Redesigning a nanobody against a Methanothrix FeoA domain

The target was a FeoA domain protein from an unclassified Methanothrix, a member of a family associated with ferrous iron uptake.

Target sequence: MNSSGSVRGAGTPLALLPQGSEGIVKHVAADAVASGRLADIGLVPAARVRILISRPPGDLLVMVKQTRIALDREIAMKIIVKEDDAR

The starting binder was a nanobody (VHH) of 124 residues: QVQLVESGGGLVQAGGSLRLSCAASERTFSNYAMGWFRQAPGKEREFVAAILPSGGFTDYADSVKGRFTISRDNNKNTISLQMNSLKPEDTAVYYCAALLFISGGSTQTNGDHWGQGTQVTVSS

The site on the target comprised strand residues L52, I53, L60, L61 and T67 through L71, loop residues R55, D59 and D72, and helical residues R37, L38, I41, E74 and I75. The nanobody began with its CDR2 against target I53, R55 and L61, and its CDR3 running along target I69 to D72. Numbering is sequential along each chain and follows no antibody scheme.

All structures and effects on binding here came from computer prediction, and none was measured. Each step made one or more swaps in the nanobody and was compared with the baseline, the best design up to that point.

1. With T58N, the modelled interface deteriorated. The CDR2 threonine had only grazed target I53, and the asparagine variant could not be placed reliably on the target. So marginal a contact hardly explains the loss, though the branched threonine may have helped shape CDR2. The starting design remained the baseline.

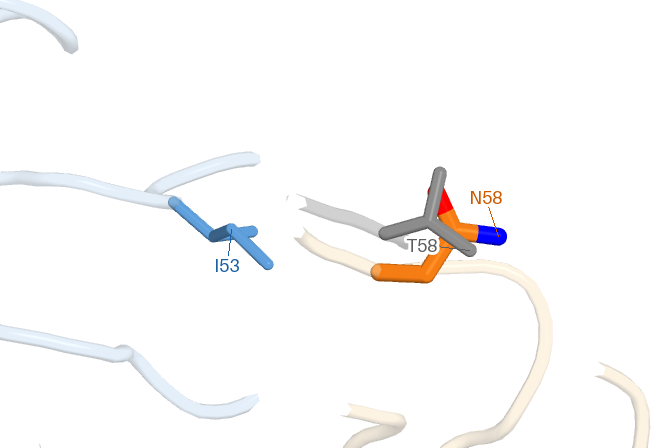
T58N beside target I53, with the old side chain in gray, the new one in orange and target residues in blue. Here and below, any dashes link polar atoms that lie close in one sampled model; the text follows the consensus of the predictions, so the two can differ.

2. L99I+F101L+S103H made the modelled interface deteriorate sharply, leaving no trustworthy arrangement of the complex. In CDR3, L99 had brushed target L61, F101 had lain against target D59 and A70 through D72, and S103 had hydrogen-bonded to target D72. An aromatic ring and a small hydroxyl side chain were replaced together, so the damage could not be traced to one swap.

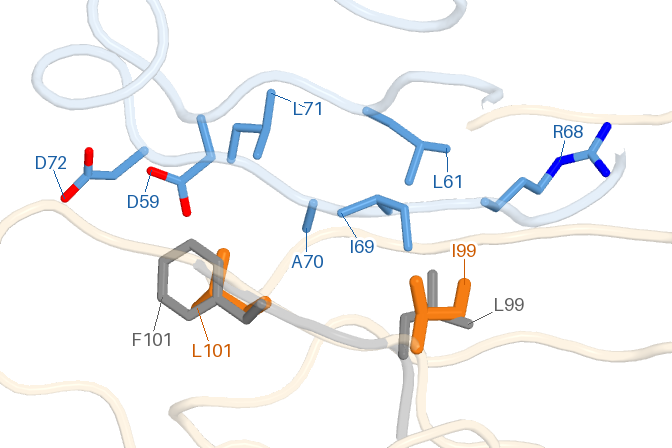
F101L and L99I with target D59, L61 and R68 through D72.

3. D59E left the modelled interface essentially unchanged. The CDR2 aspartate had formed a salt bridge with target R68 and rested on target I53 and L61. Glutamate kept the bridge and leaned on target L52 instead. The charge pair apparently accommodated either length of acid, and the baseline kept its aspartate.

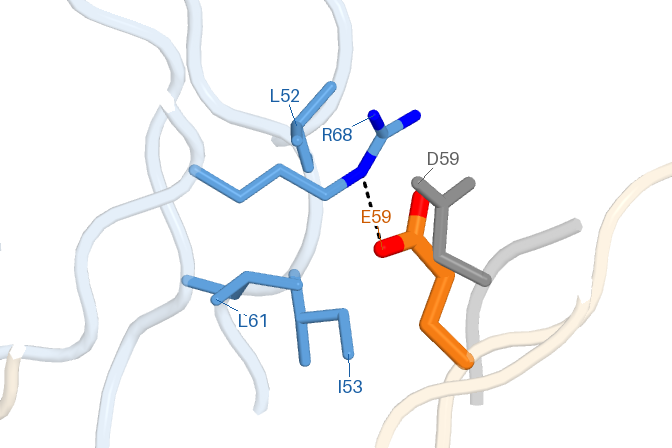
D59E among target L52, I53, L61 and R68.

4. On making L100P, the modelled interface improved greatly, and this design became the baseline. Leucine and proline made the same contacts, sitting against target I69 and forming a main-chain hydrogen bond with target A70. The contacts therefore do not account for the gain. Proline restricts backbone rotation while leaving its carbonyl free to accept a hydrogen bond, so it may have held CDR3 in a shape suited to the target strand.

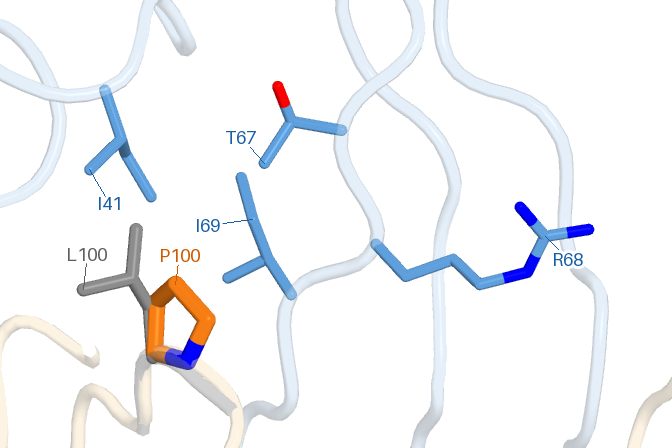
L100P near target I41, T67, R68 and I69.

5. The modelled interface deteriorated with Y32M+I102A+Q108Y. I102 had nestled among target R37, L38, I41 and I75; alanine kept the main-chain bonds to target A70 and D72 but gave up all that packing. Y108 reached target I41 as well as R37, which the glutamine had already touched, while CDR1 position 32 made no lasting contact in either form. Binder S106 gained a backbone hydrogen bond to target R37, and F101 slipped off target D59 and D72. Emptying the hydrophobic patch was a plausible cause, but it was not tested alone.

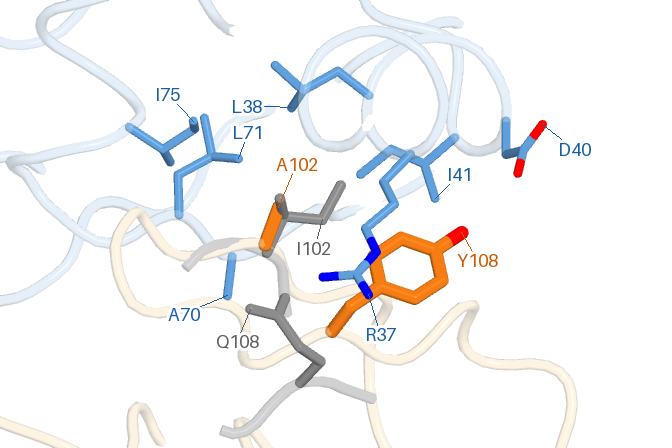
I102A and Q108Y with target R37, L38, I41, L71 and I75.

6. P100F+S103F+G104K brought a severe deterioration of the modelled interface, and no dependable binding geometry emerged. P100 had paired with target A70, while S103 and the backbone of G104 had hydrogen-bonded to target D72. All three compact residues became large ones, which may have crowded the loop or changed its path.

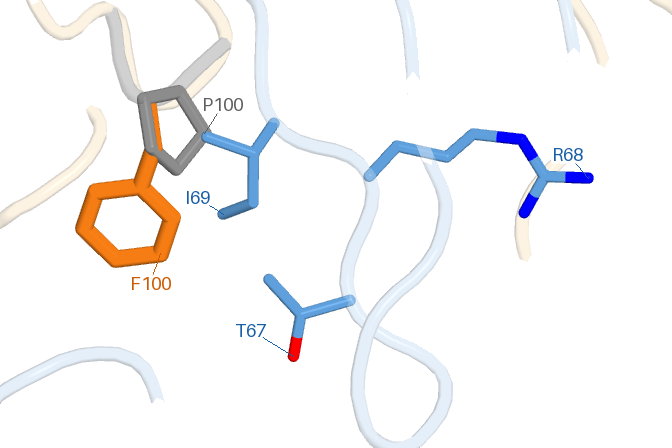
P100F beside target T67, R68 and I69.

7. With S54R+F57Y+Q108Y, the modelled interface improved, and all three swaps entered the baseline. Neither serine nor arginine at CDR2 position 54 held a steady contact. Y57 lay on target I53 and R55 as the phenylalanine had, and Y108 lay on target R37 as the glutamine had. Nearby, I102 picked up target L71, while F101 let go of L71 and D72. Tyrosine offers a flat face and a polar edge, both suitable for an exposed arginine, but no single swap could be credited.

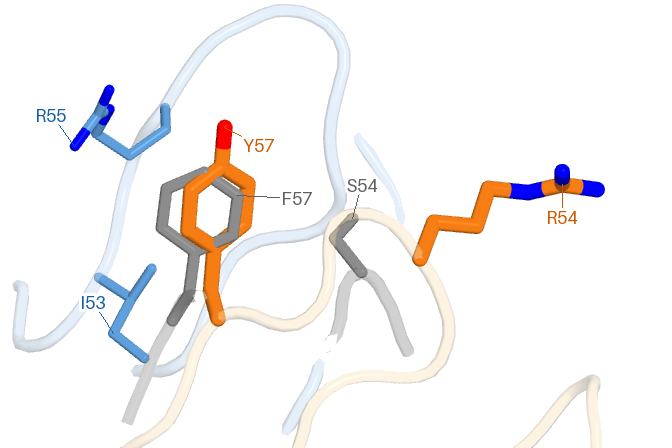
F57Y and S54R with target I53 and R55.

8. Y57D+P100W+G104W caused the modelled interface to deteriorate greatly. D57 traded packing on target R55 for a salt bridge to it. W100 kept the contacts of proline and added target I41, and W104 reached target I75 and K78 but lost the backbone bond to D72. The new contacts evidently did not compensate, perhaps because the loop had lost both its proline and its glycine.

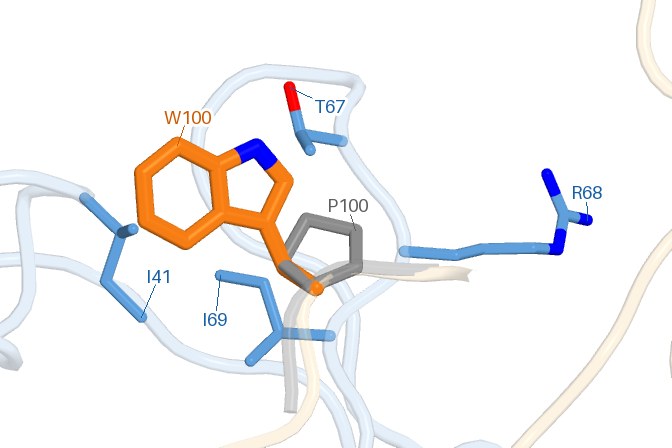
P100W against target I41, T67, R68 and I69.

9. Y32M was made alone, and the modelled interface deteriorated. Neither side chain consistently touched the target, and the changes elsewhere were gains: Y57 hydrogen-bonded to the backbone of target R55, and F101 regained target L71. The contacts offered no explanation, although the CDR1 tyrosine may have supported the binding loops from within the nanobody. This swap could thus have contributed to the loss in step 5.

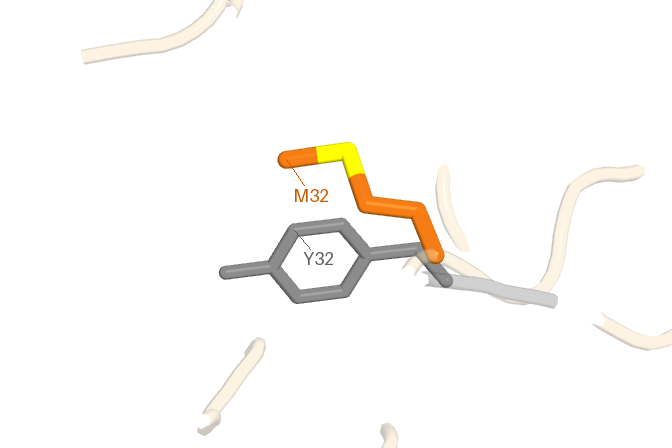
Y32M, with no target residue close enough to be drawn.

10. Under I102W+G104Y+Y108E, the modelled interface deteriorated badly, and the nanobody's position became uncertain. I102 had fitted among target R37, L38, I41, L71 and I75, G104 had bonded to target D72, and Y108 had covered target R37. Tryptophan may have been too large for the isoleucine's niche, though the other two swaps could share the blame.

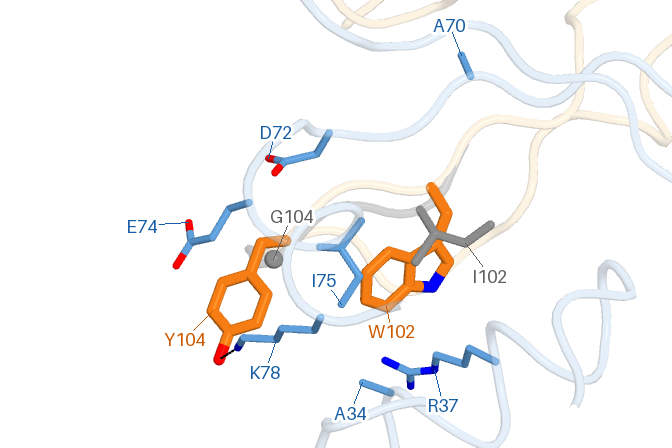
I102W and G104Y near target R37, A70, D72, E74, I75 and K78.

11. The modelled interface deteriorated with F101M. Phenylalanine had spanned target D59 and A70, whereas methionine touched only A70. Both are hydrophobic, so the broad, rigid ring probably covered this surface better than a flexible chain could.

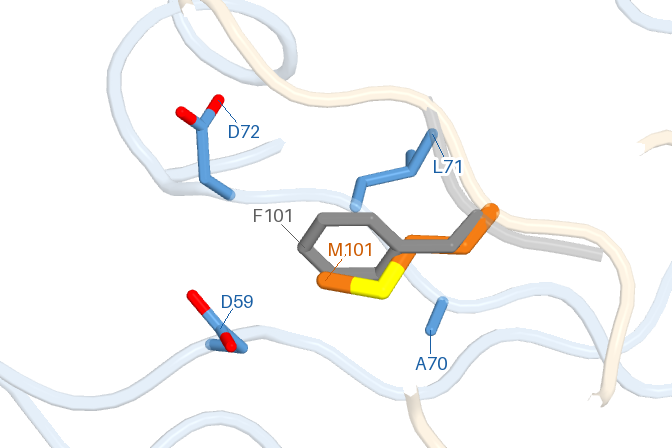
F101M with target D59, A70, L71 and D72.

12. Y57D+G104Y+Y108E led to a deterioration of the modelled interface. D57 kept the tyrosine's neighbours and formed a salt bridge with target R55, while E108 replaced packing on target R37 with another salt bridge. Y104 retained the backbone bond to target D72 and added packing on E74 and I75. Binder L52 and F101 also gained contacts. Exposed salt bridges often return little once the cost of shedding water is paid, so the acids may have been poor substitutes for the rings, but the loss of glycine confounded that reading.

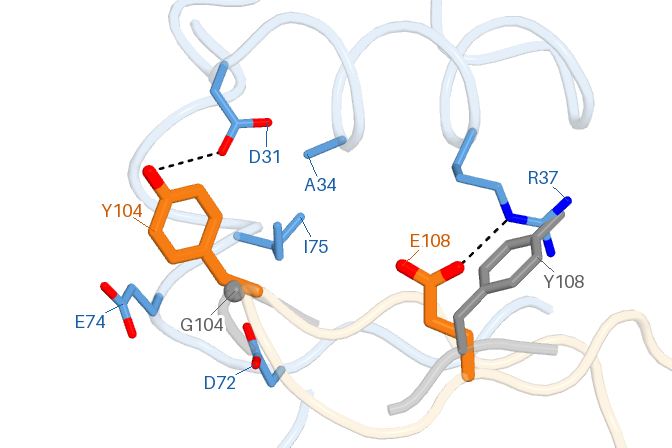
G104Y and Y108E with target R37, D72, E74 and I75.

13. After L52F, the modelled interface deteriorated markedly. The CDR2 leucine had sat on target I53 and L61, but phenylalanine lay against target D59 and L60 instead. Binder Y57 shifted from target I53 to G58, framework F37 met target R68, and binder D59 lost its salt bridge to that arginine. The ring seemed too bulky for the leucine's place, displacing CDR2 as a whole.

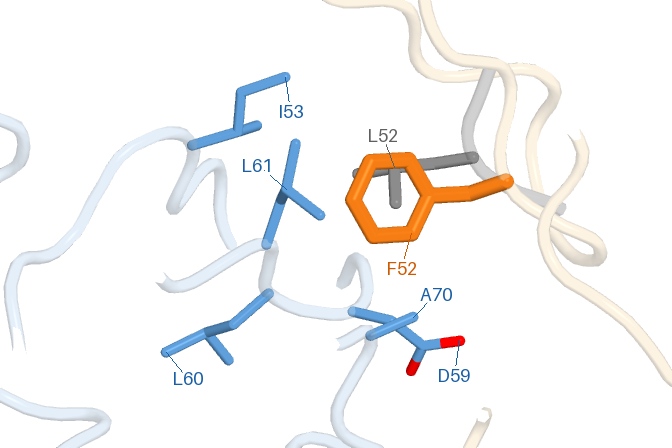
L52F among target I53, D59, L60, L61 and A70.

14. A50I+L99V+F101L produced a large deterioration of the modelled interface, with no credible placement of the nanobody. Binder A50 and L99 had lightly touched target L61, L99 had also brushed target R68, and F101 had packed against target D59 and A70. Steps 2 and 11 had also removed the ring at 101, making it a suspect, although the branched replacements at 50 and 99 might have contributed.

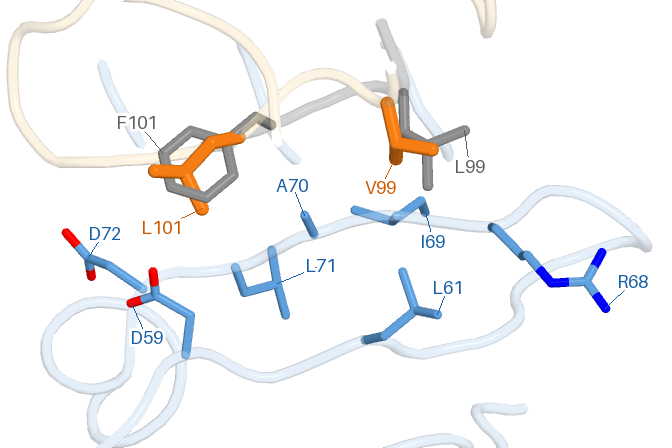
F101L and L99V with target D59, L61 and R68 through D72.

15. With Y108F, the modelled interface deteriorated. Both rings rested on target R37, but I102 lost its own contact with that arginine, while binder R54 gained target D59 and F101 gained target L71. Only a hydroxyl had been removed. It had shown no hydrogen bond to the target, so its contribution may have been to orient the ring or keep its edge solvated.

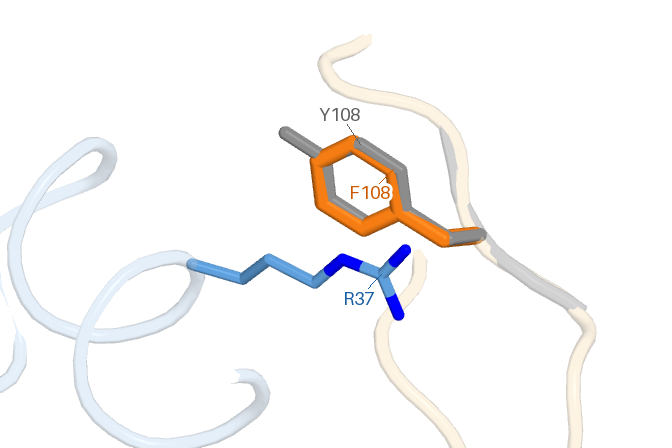
Y108F beside target R37.

16. I102P made the modelled interface deteriorate steeply. Proline still touched target R37, L38, I41 and L71, but it lost I75 and both main-chain bonds, to A70 and D72. G104 also lost its bond to target D72, although S103 gained one. Proline has no amide hydrogen to donate, which probably broke the pairing with the target strand. The residue that suited position 100 was thus a poor fit two places along.

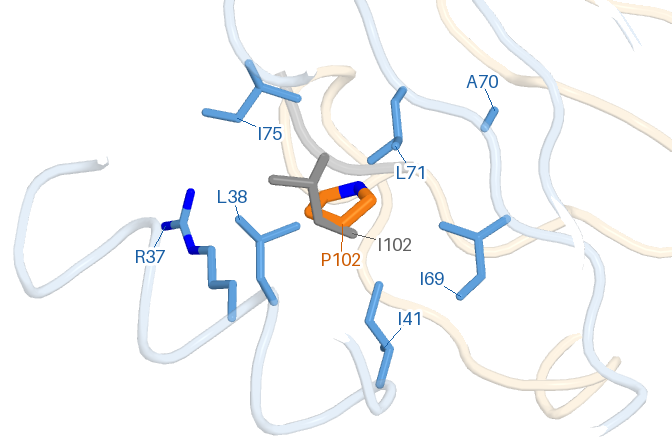
I102P among target R37, L38, I41, A70, L71 and I75.

17. The modelled interface deteriorated heavily with T58L+D59E+Y108W, though the contacts changed little. L58 grazed target I53 as threonine had, E59 kept the salt bridge to target R68 and added target L52, and W108 stayed on target R37. Since D59E had been neutral on an earlier baseline, suspicion fell on the other two swaps, both at positions that had already proved sensitive.

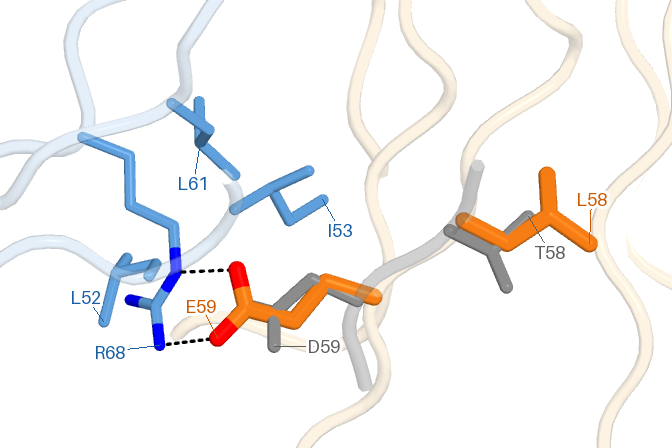
D59E and T58L with target L52, I53, L61 and R68.

18. Y57H+S103Q+G104K resulted in a deterioration of the modelled interface. H57 remained on target I53 and R55, and Q103 remained on target D72. K104 preserved the glycine's backbone bond to D72 and added packing and a salt bridge with target E74. Once again an extra charge pair came without an overall gain, and the contacts did not reveal which swap was costly.

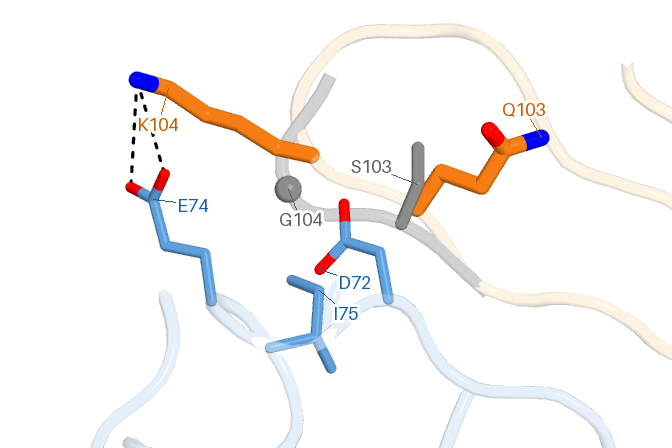
G104K and S103Q near target D72, E74 and I75.

19. With G104E, the modelled interface deteriorated. Glutamate kept the backbone bond to target D72, packed on E74 and I75 and formed a salt bridge with K78, but it also brought its negative charge close to target E74. Meanwhile I102 lost target R37. Repulsion may have mattered, yet designs with lysine, tyrosine or tryptophan here had also fared worse, albeit alongside other swaps. A loop conformation that favors glycine would fit them all.

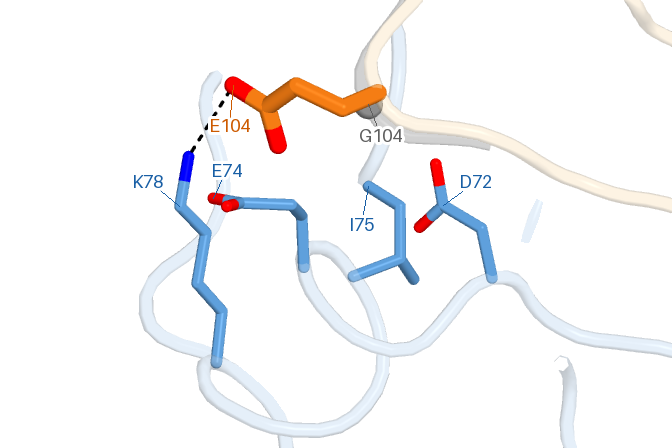
G104E with target D72, E74, I75 and K78.

The best design was the baseline from step 7, carrying S54R+F57Y+L100P+Q108Y. Its modelled interface was confidently predicted and greatly improved over the start.

Final sequence: QVQLVESGGGLVQAGGSLRLSCAASERTFSNYAMGWFRQAPGKEREFVAAILPRGGYTDYADSVKGRFTISRDNNKNTISLQMNSLKPEDTAVYYCAALPFISGGSTYTNGDHWGQGTQVTVSS

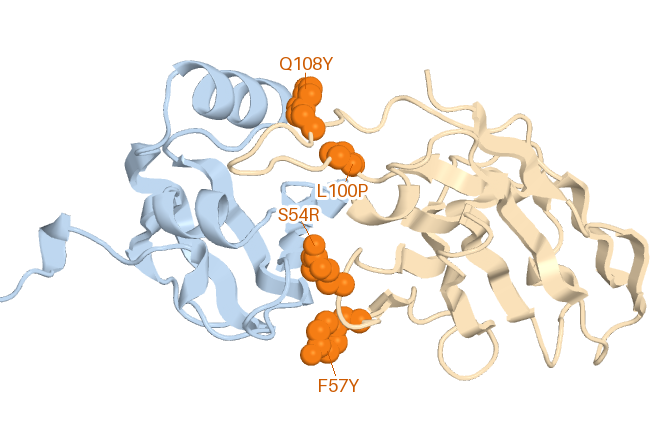
The whole final complex, with the target in pale blue, the binder in pale orange and the side chains that differ from the start as orange spheres.

Taken together, the predictions favored a CDR3 that paired its backbone with target A70 and D72. That meant proline at binder position 100 against target I69, phenylalanine at 101 over target D59 and A70, and isoleucine at 102, which supplied both an amide hydrogen and a branched hydrophobic side chain for target R37, L38, I41, L71 and I75. A small serine and a glycine followed beside target D72, although the serine was never varied alone, and tyrosine at 108 covered target R37.

In CDR2, the predictions favored leucine at 52 on target I53 and L61, an aromatic ring at 57 on target I53 and R55, and an acid at 59 for target R68, which framework F47 also touched. Binder Y32 and T58 were best retained despite making little or no contact. The changes to avoid were extra bulk at 52, loss of the ring at 101, proline at 102, loss of the hydroxyl at 108 and, probably, large or charged side chains at 104. Added salt bridges around the rim never came with a predicted gain, whereas the largest gain came from a swap that kept its contacts and probably stiffened the loop.